The binder covers a stretch of β-sheet on a DUF1499 domain-containing protein from Mycoplasmatota, along with the loops and a short helix around it. Aliphatic and aromatic side chains share this surface with several charged ones.

Target sequence: MMKLKDYFSNNFETKEDHEMDSLRTRYYRGRNEQVKEVAYALIKNEKGTITDDIPQFSEIIFNTSTYSATLTIISPKMTETAIDIKVTTYYTIAAGRGKKIIERFYKYFDSNLPFKGVSLYRGM

Starting design, a 64-residue minibinder: NLTEEEYREKIFVLLRDTNRKFGKSGSKASIAKRTRAHETWADYTSGKLPSKEALARQEELLAQ

A model of the two together, with the target as the first chain:
């Protein structure tokens, strides 16, 4: 159940220990570059414009007409890659849209990459 | 004391936490802090293990 505070927030991000299960960091069985290729495809499908591709921080930042997003793609192992997502929406009334955008992104990644698990480094 | 794999997991956690705390850069100060960690990220992404001194500096930064 979405809490009232989330209804009014324009900012959503994933993390290992997020209270909402759908916003916990997801891990895929793939090399970093393989996962980045899927991320670029997602950005194209979202009609996004990449504003920053920052390899030294493992971030790809893009904008659409309705939101800004950051994809963080880092790999604790050669064939294990985490994706963290931040979304900031431009709406006057957010209505939880950032959360739905993140869930849509993870559905895309789950469908195009071998899913490994959620929150694999929780408590660390 | 740590195995190589345990050391790499510790590095991954520190980089993840650095990225979350200083996040998408909207300020020069945040960029500077993440850039200070650049050698740690570069070593890690190239498959090298960062020095203990580099990791200690990053842990100190996160504690601020």
């Amino acid at each position: 159940m979405m809490k009232l505070k989330d209804y009014f927030s324009n900012n959503f991000e994933t993390k290992e220990d997020h209270e909402m299960d759908s916003l916990r960091t997801r891990y895929y069985r793939g090399r970093n570059e393989q996962v980045k290729e899927v991320a670029y495809a997602l950005i194209k499908n979202e009609k996004g414009t990449i504003t920053d591709d920052i390899p030294q921080f493992s971030e790809i930042i893009f904008n659409t007409s309705t939101y800004s997003a950051t994809l963080t793609i880092i790999s604790p192992k050669m064939t294990e890659t985490a994706i963290d997502i931040k979304v900031t929406t431009y709406y006057t009334i957010a209505a939880g849209r950032g959360k739905k955008i993140i869930e849509r992104f993870y559905k895309y990644f789950d469908s195009n990459l071998p899913f490994k698990g959620v929150s694999l480094y929780r408590g660390m | 004391n740590l195995t190589e794999e345990e050391y790499r997991e510790k590095i991954f956690v520190l980089l993840r936490d650095t990225n979350r705390k200083f996040g998408k850069s909207g300020s020069k100060a945040s960029i500077a802090k993440r850039t200070r960690a650049h050698e740690t990220w570069a070593d890690y992404t190239s498959g090298k293990l960062p020095s203990k001194e580099a990791l200690a500096r990053q842990e100190e930064l996160l504690a601020q």

Two binder helices meet the target. On helix 1, F12 lies against target Y27, I74, P76 and Y121, while R16 forms a salt bridge with target E16. On helix 2, R34 rests on target F57 and pairs with target E59. All the structures and binding effects described here are computed predictions, not measurements. Each variant is built on the current lead and compared with it, beginning with the starting design.

## Variant 1: W41T + Y44M

W41T + Y44M, on helix 2, is predicted to be harmful and is not kept. Binder W41 originally touches target I74, while Y44 has no steady partner. The variant cannot be placed on the target with confidence, so its contacts are unknown. Threonine may be too small to stand in for tryptophan, or losing both aromatic side chains may unsettle the binder itself.

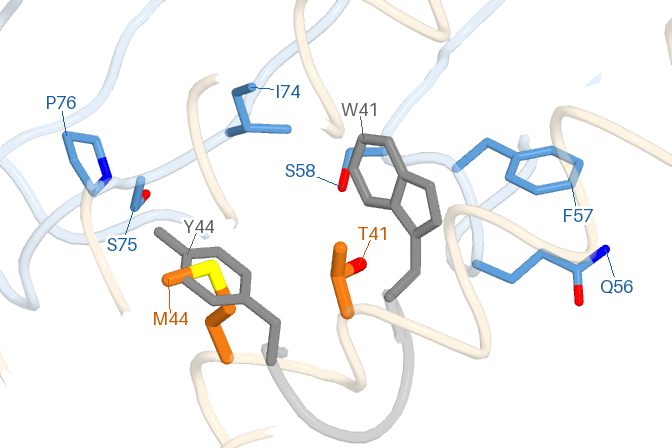
W41T + Y44M laid onto the earlier pose, with old side chains gray, new ones orange, and target residues including F57, I74 and P76 blue. Dashes in these pictures mark polar contacts in a single prediction; some don't hold up in repeat predictions, and the text doesn't count them.

## Variant 2: E9P + H38M

E9P + H38M brings a large predicted gain and becomes the current lead. On helix 1, P9 touches target Y121 and M124, as the glutamate does. On helix 2, M38 keeps histidine's contact with target Q56 and adds target F57, whose ring suits a flexible, nonpolar neighbour. Elsewhere, binder R16 reaches target I74, and binder R20 gains packing with target E13 and a salt bridge with target D84. Either substitution could be responsible.

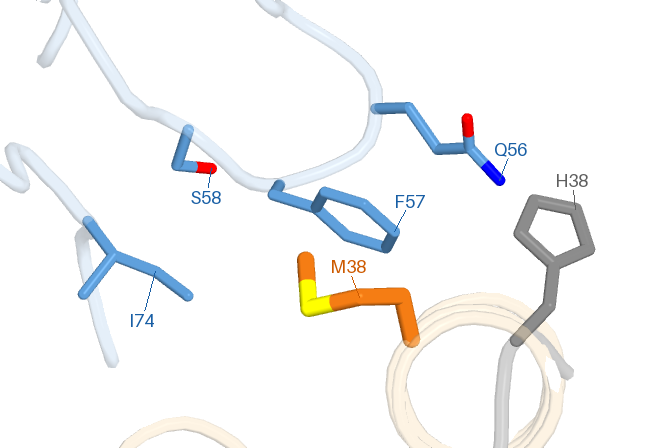
H38M near target Q56, F57 and I74, with the old binder laid onto the new pose.

## Variant 3: I31Y + R34P

I31Y + R34P is predicted to be severely damaging and is dropped. In the lead's helix 2, I31 grazes target F57, while R34 engages both target F57 and E59. No reliable binding arrangement emerges for the variant. Proline cannot supply the salt bridge and probably distorts the helix too.

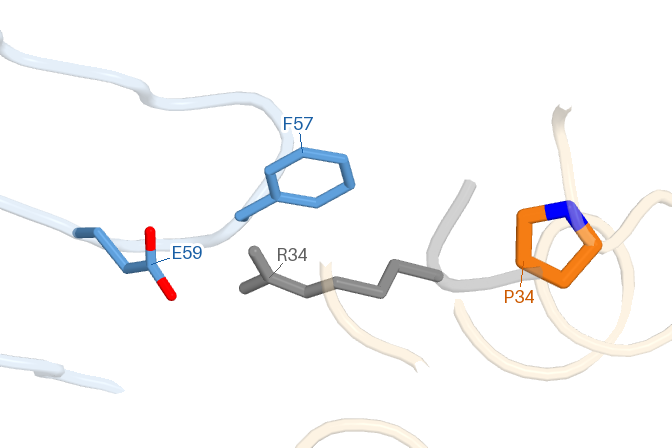
R34P beside target F57 and E59, with the variant laid onto the earlier pose.

## Variant 4: R8T + R20Y

R8T + R20Y, on helix 1, is far inferior by the score, so the lead stands. Binder R8 hydrogen bonds to the backbone of target P76, whereas the shorter T8 finds no lasting contact. Y20 still touches target E13 but gives up arginine's links to target T14, K15 and D84. Binder R16 also leaves target I74. Losing either arginine could account for the result.

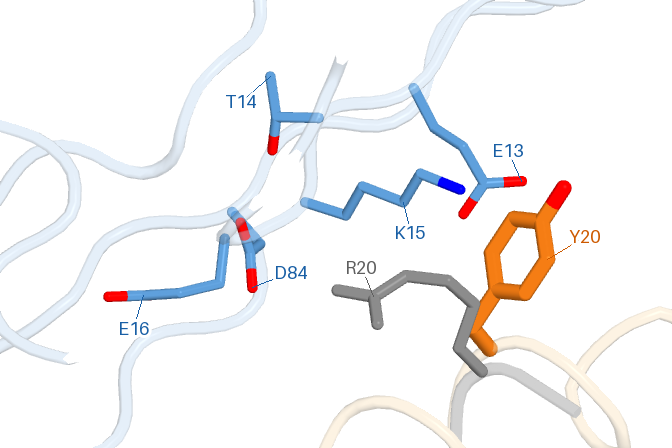
R20Y with target E13, T14, K15 and D84.

## Variant 5: F12G + R16Y

F12G + R16Y gives a large predicted loss and is discarded. In the lead's helix 1, F12 nestles among target Y27, I74, P76, A82 and Y121, and R16 touches target I74 while pairing with target D84. The variant's placement is uncertain. Glycine would leave the hydrophobic pocket empty and loosen the helix, and tyrosine lacks the charge for a salt bridge.

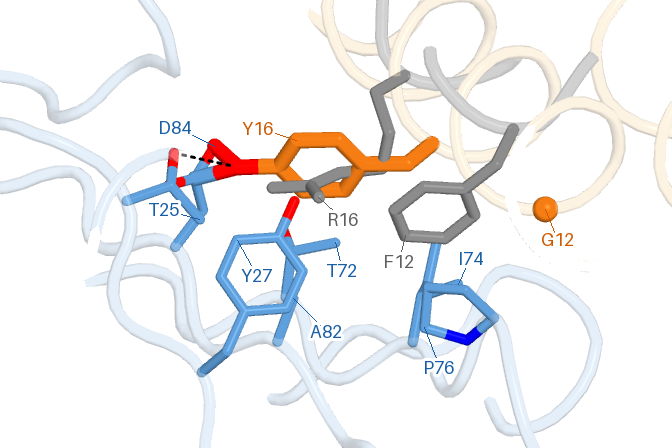
F12G + R16Y with target Y27, I74, P76, A82 and D84.

## Variant 6: V13L + R20Y

With V13L + R20Y, predicted binding is essentially unchanged, and the lead stays. On helix 1, the larger L13 keeps valine's contact with target M124 and adds target E16 and Y121. Y20 lies against target E13 and K15 but loses the bonds to target T14 and D84. Target I74 trades binder R16 for M38. This hints that R8T is the costlier part of variant 4, although leucine may be offsetting a penalty here.

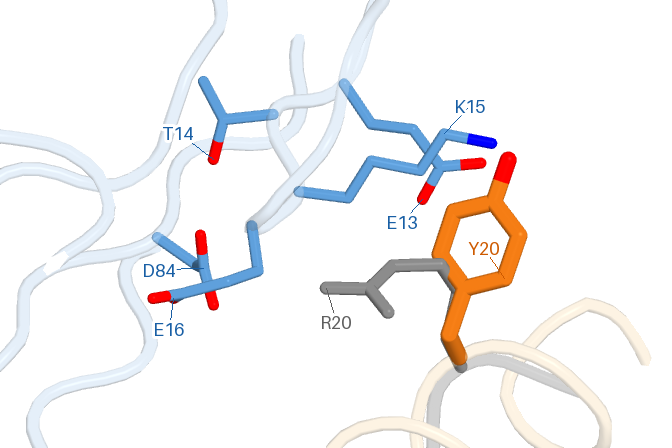
R20Y beside target E13, K15, E16 and D84.

## Variant 7: I31S + R34H

Predicted binding is reduced by I31S + R34H, and neither is retained. Binder position 31 only brushes target F57 before and after. H34 touches target F57 and E59, but this shorter, mostly neutral side chain forms no salt bridge, a plausible cause of the loss. Hydrogen bonds from binder R20 to target T14 and binder T35 to target Q56 also disappear, and new contacts from binder L15 and K24 apparently fail to compensate.

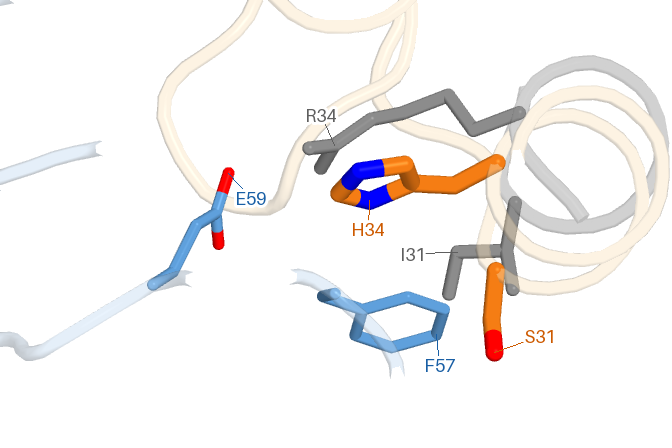
I31S + R34H with target F57 and E59.

## Variant 8: V13I + R16M

V13I + R16M is predicted to be advantageous, and both join P9 and M38 in the current lead. On helix 1, position 13 moves from target M124 to target E16 and Y121. M16 stays on target I74 and touches target D84 without arginine's salt bridge. Binder M38 also reaches target I74, though F12 loses target Y121 and R20 loses target E13. Better nonpolar cover around target I74 may explain the gain, but neither substitution is tested alone.

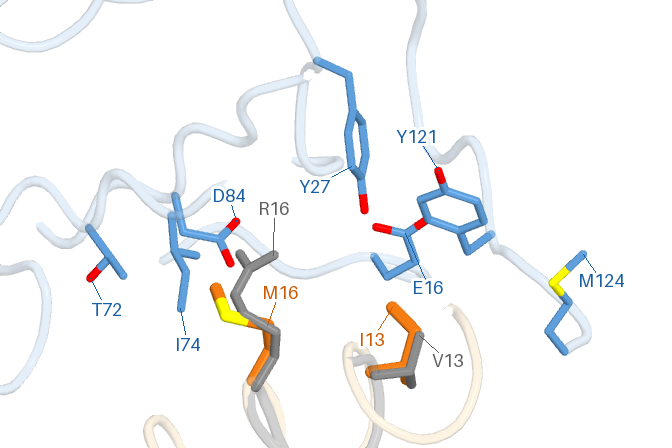
V13I + R16M with target E16, I74, D84, Y121 and M124.

## Variant 9: L15Y + T35N

L15Y + T35N is inferior by the score and is set aside. On helix 1, L15 skims target I74, and Y15 makes only glancing contact with target Q56 and I74. On helix 2, N35 preserves threonine's hydrogen bond to target Q56 and adds target F57. However, binder M38 comes away from target F57 and I74, which may outweigh the contacts regained by binder F12 and R20.

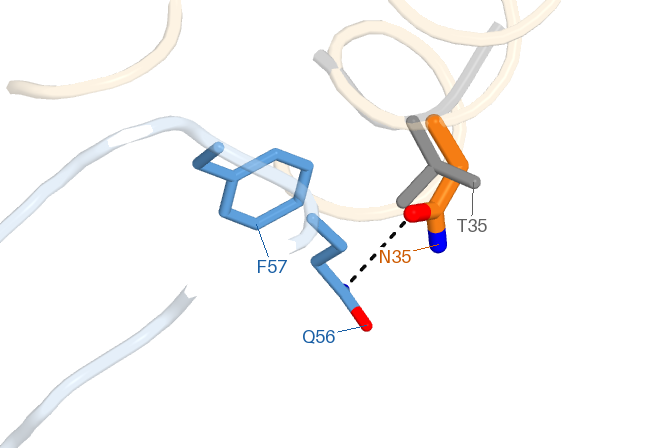
T35N beside target Q56 and F57.

## Variant 10: I31W + R34Q

I31W + R34Q yields a predicted loss, leaving the lead in place. The bulky W31 turns a marginal contact into packing against target I54 and F57. Q34 stays on target F57 but replaces the salt bridge to target E59 with a hydrogen bond. Every replacement of binder R34 so far removes its charge and fares worse, suggesting that the ion pair matters, though position 31 changes each time too.

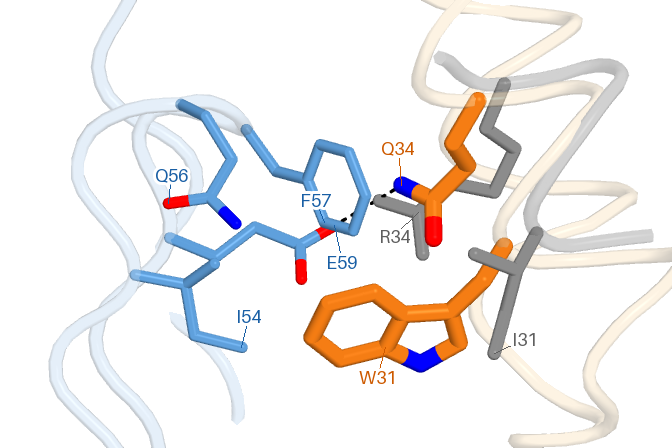
I31W + R34Q with target I54, F57 and E59.

## Variant 11: P9E + A29E

P9E + A29E is predicted to be harmless, but offers no gain and is not adopted. The restored E9 on helix 1 touches target L120 instead of Y121 and M124, and binder K10 loses target M124. Position 29 on helix 2 has no stable target contact either way. Proline therefore looks dispensable here, pointing indirectly to H38M as the more useful half of variant 2.

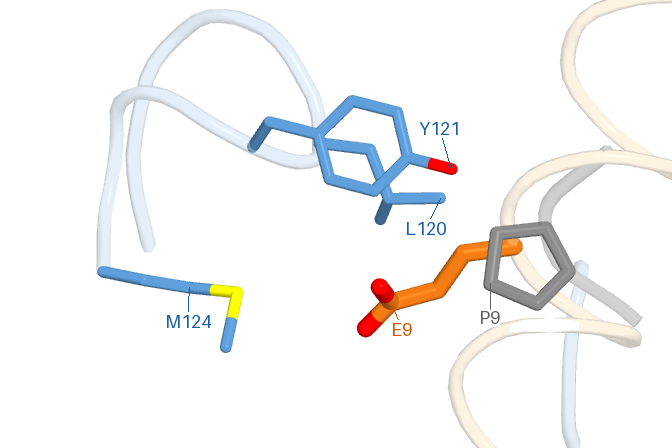
P9E near target L120, Y121 and M124.

## Variant 12: F12Y + R20Y

F12Y + R20Y is predicted to be tolerated, without displacing the lead. Y12 keeps a ring against target Y27 and P76, hydrogen bonds to that tyrosine, and exchanges target I74 and A82 for Y121. Y20 retains target K15 and adds target E13, but loses the salt bridge to target D84. The pocket seems to accept either aromatic residue at binder position 12.

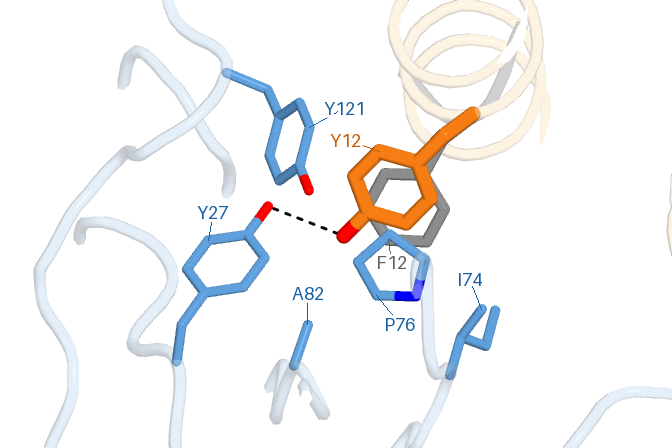
F12Y among target Y27, I74, P76, A82 and Y121.

## Variant 13: T35M + M38I

The helix 2 pair T35M + M38I is predicted to be damaging and is not kept. M35 meets target F57 but loses threonine's hydrogen bond to target Q56. The shorter, branched I38 holds target F57 without reaching target I74. As in variant 9, a poorer result accompanies reduced packing at binder position 38, although the missing hydrogen bond may also contribute.

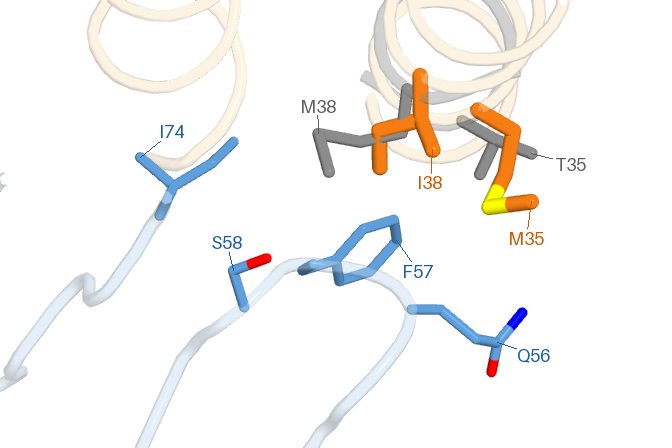
T35M + M38I with target Q56, F57 and I74.

## Variant 14: K10R + I31V

K10R + I31V leaves predicted binding about the same, so the lead carries on. On helix 1, R10 lacks lysine's contact with target M124. On helix 2, V31 settles against target F57, which isoleucine only grazes. Both substitutions are conservative, and their effects may be small or may cancel.

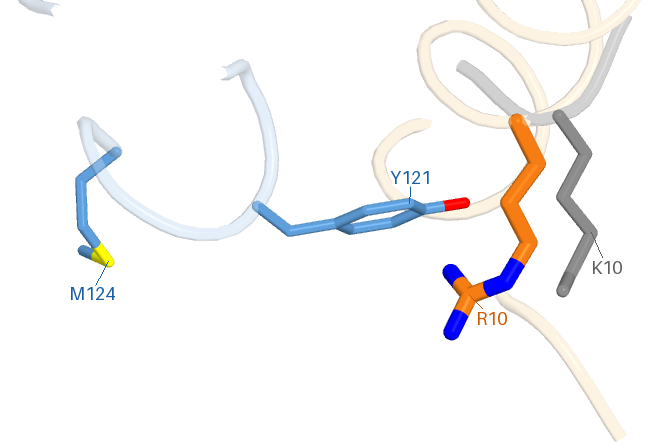
K10R with target Y121 and M124.

## Variant 15: R20K + K24Q

R20K + K24Q is predicted to be harmless, though it is not carried forward. K20 preserves the contact with target K15 and the salt bridge to target D84, and adds a hydrogen bond to the backbone of target T14. In the binder's loop, Q24 loses lysine's salt bridge to target E13 and only skims target E13 and K86. Lysine appears to do arginine's job, and the loop's ion pair seems expendable in this setting.

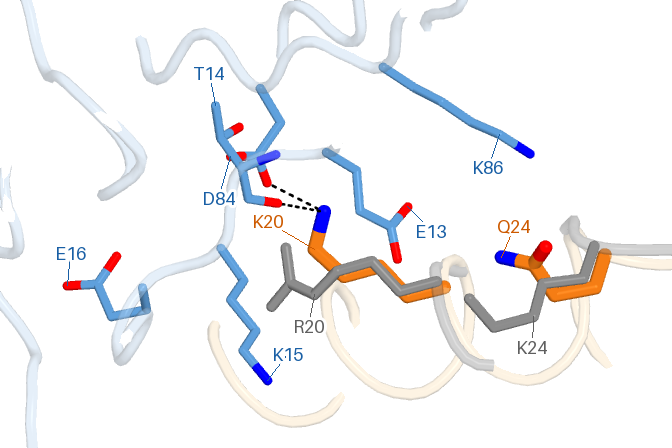
R20K + K24Q with target E13, T14, K15, D84 and K86.

## Variant 16: R8L + K10I

Predicted binding is sharply reduced by R8L + K10I, and the pair is dropped. L8 lies against target P76 and K77 but cannot make arginine's hydrogen bond to the backbone. I10 loses target M124 and, amid other packing shifts, binder M38 leaves target I74. Since variant 14 sheds the M124 contact without evident cost, and variant 4 also suffers on replacing R8, position 8 is the likelier cause.

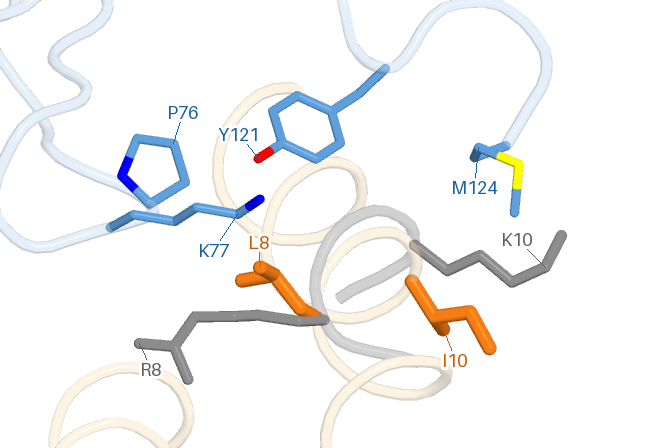
R8L + K10I with target P76, K77, Y121 and M124.

## Variant 17: M16R + R20Y

M16R + R20Y is inferior by the score, and the lead is retained. R16 gives up methionine's packing against target I74 for salt bridges with target E16 and D84 and hydrogen bonds to target T25 and Y27. Y20 touches target E13 and K15 without the salt bridge to target D84. Because R20Y appears in tolerated variants, suspicion falls on M16R. Its polar bonds may not repay the cost of stripping water from charged groups.

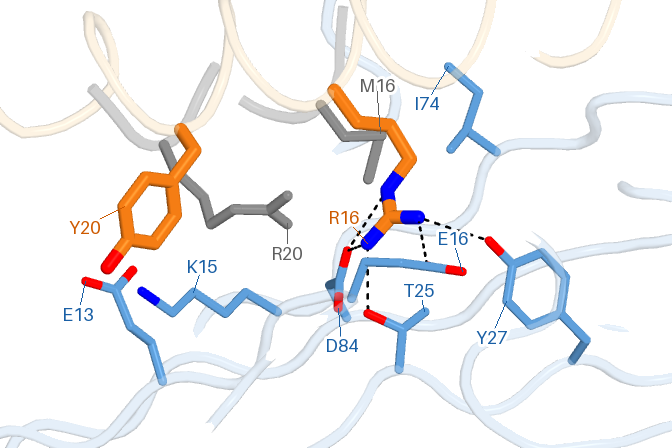
M16R + R20Y with target E13, K15, E16, Y27, I74 and D84.

## Variant 18: K10E + F12V

K10E + F12V is predicted to be very harmful and is discarded. In the lead, K10 touches target M124, and F12 sits among target Y27, I74, P76 and A82. The variant has no dependable modelled position. Valine is probably too small for the pocket, echoing glycine in variant 5, though the charge reversal at binder position 10 may add to the loss.

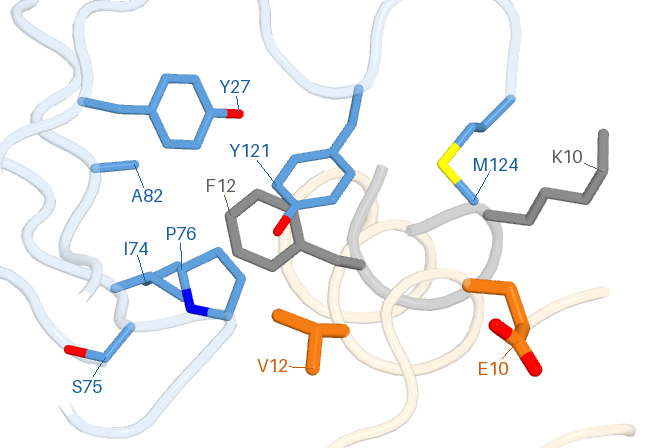
K10E + F12V with target Y27, I74, P76, A82 and M124.

## The resulting design

The best design overall is variant 8, which carries E9P + V13I + R16M + H38M and shows a large predicted gain over the start.

Final sequence: NLTEEEYRPKIFILLMDTNRKFGKSGSKASIAKRTRAMETWADYTSGKLPSKEALARQEELLAQ

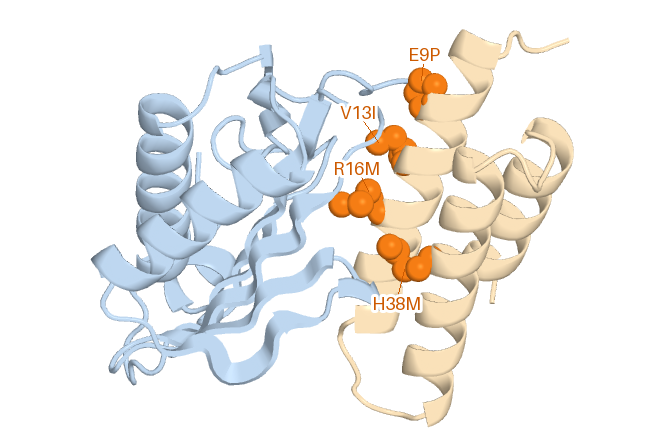
The whole final complex, with the target pale blue, the binder pale orange and side chains that differ from the start as orange spheres.

## What this target wants

The predictions favor a nonpolar centre around target I74. The binder supplies it with an aromatic ring at position 12, either phenylalanine or tyrosine, and methionines at 16 and 38, the latter spanning target F57 and I74. Binder I13 extends the packing toward target E16 and Y121.

Around that centre, they favor binder R8 for its hydrogen bond to the backbone of target P76, and binder R34 for its salt bridge with target E59. Binder T35 adds a hydrogen bond to target Q56. Binder positions 9, 20, 24 and 29 look more permissive. Because all substitutions come in pairs, these preferences remain inferences.

The predictions argue against shrinking binder F12, replacing R8 or R34 with uncharged residues, disturbing the reach of M38, or removing W41 and Y44 together. Extra contacts alone are a poor guide: the favored designs keep the nonpolar centre covered and both flanking arginines in place.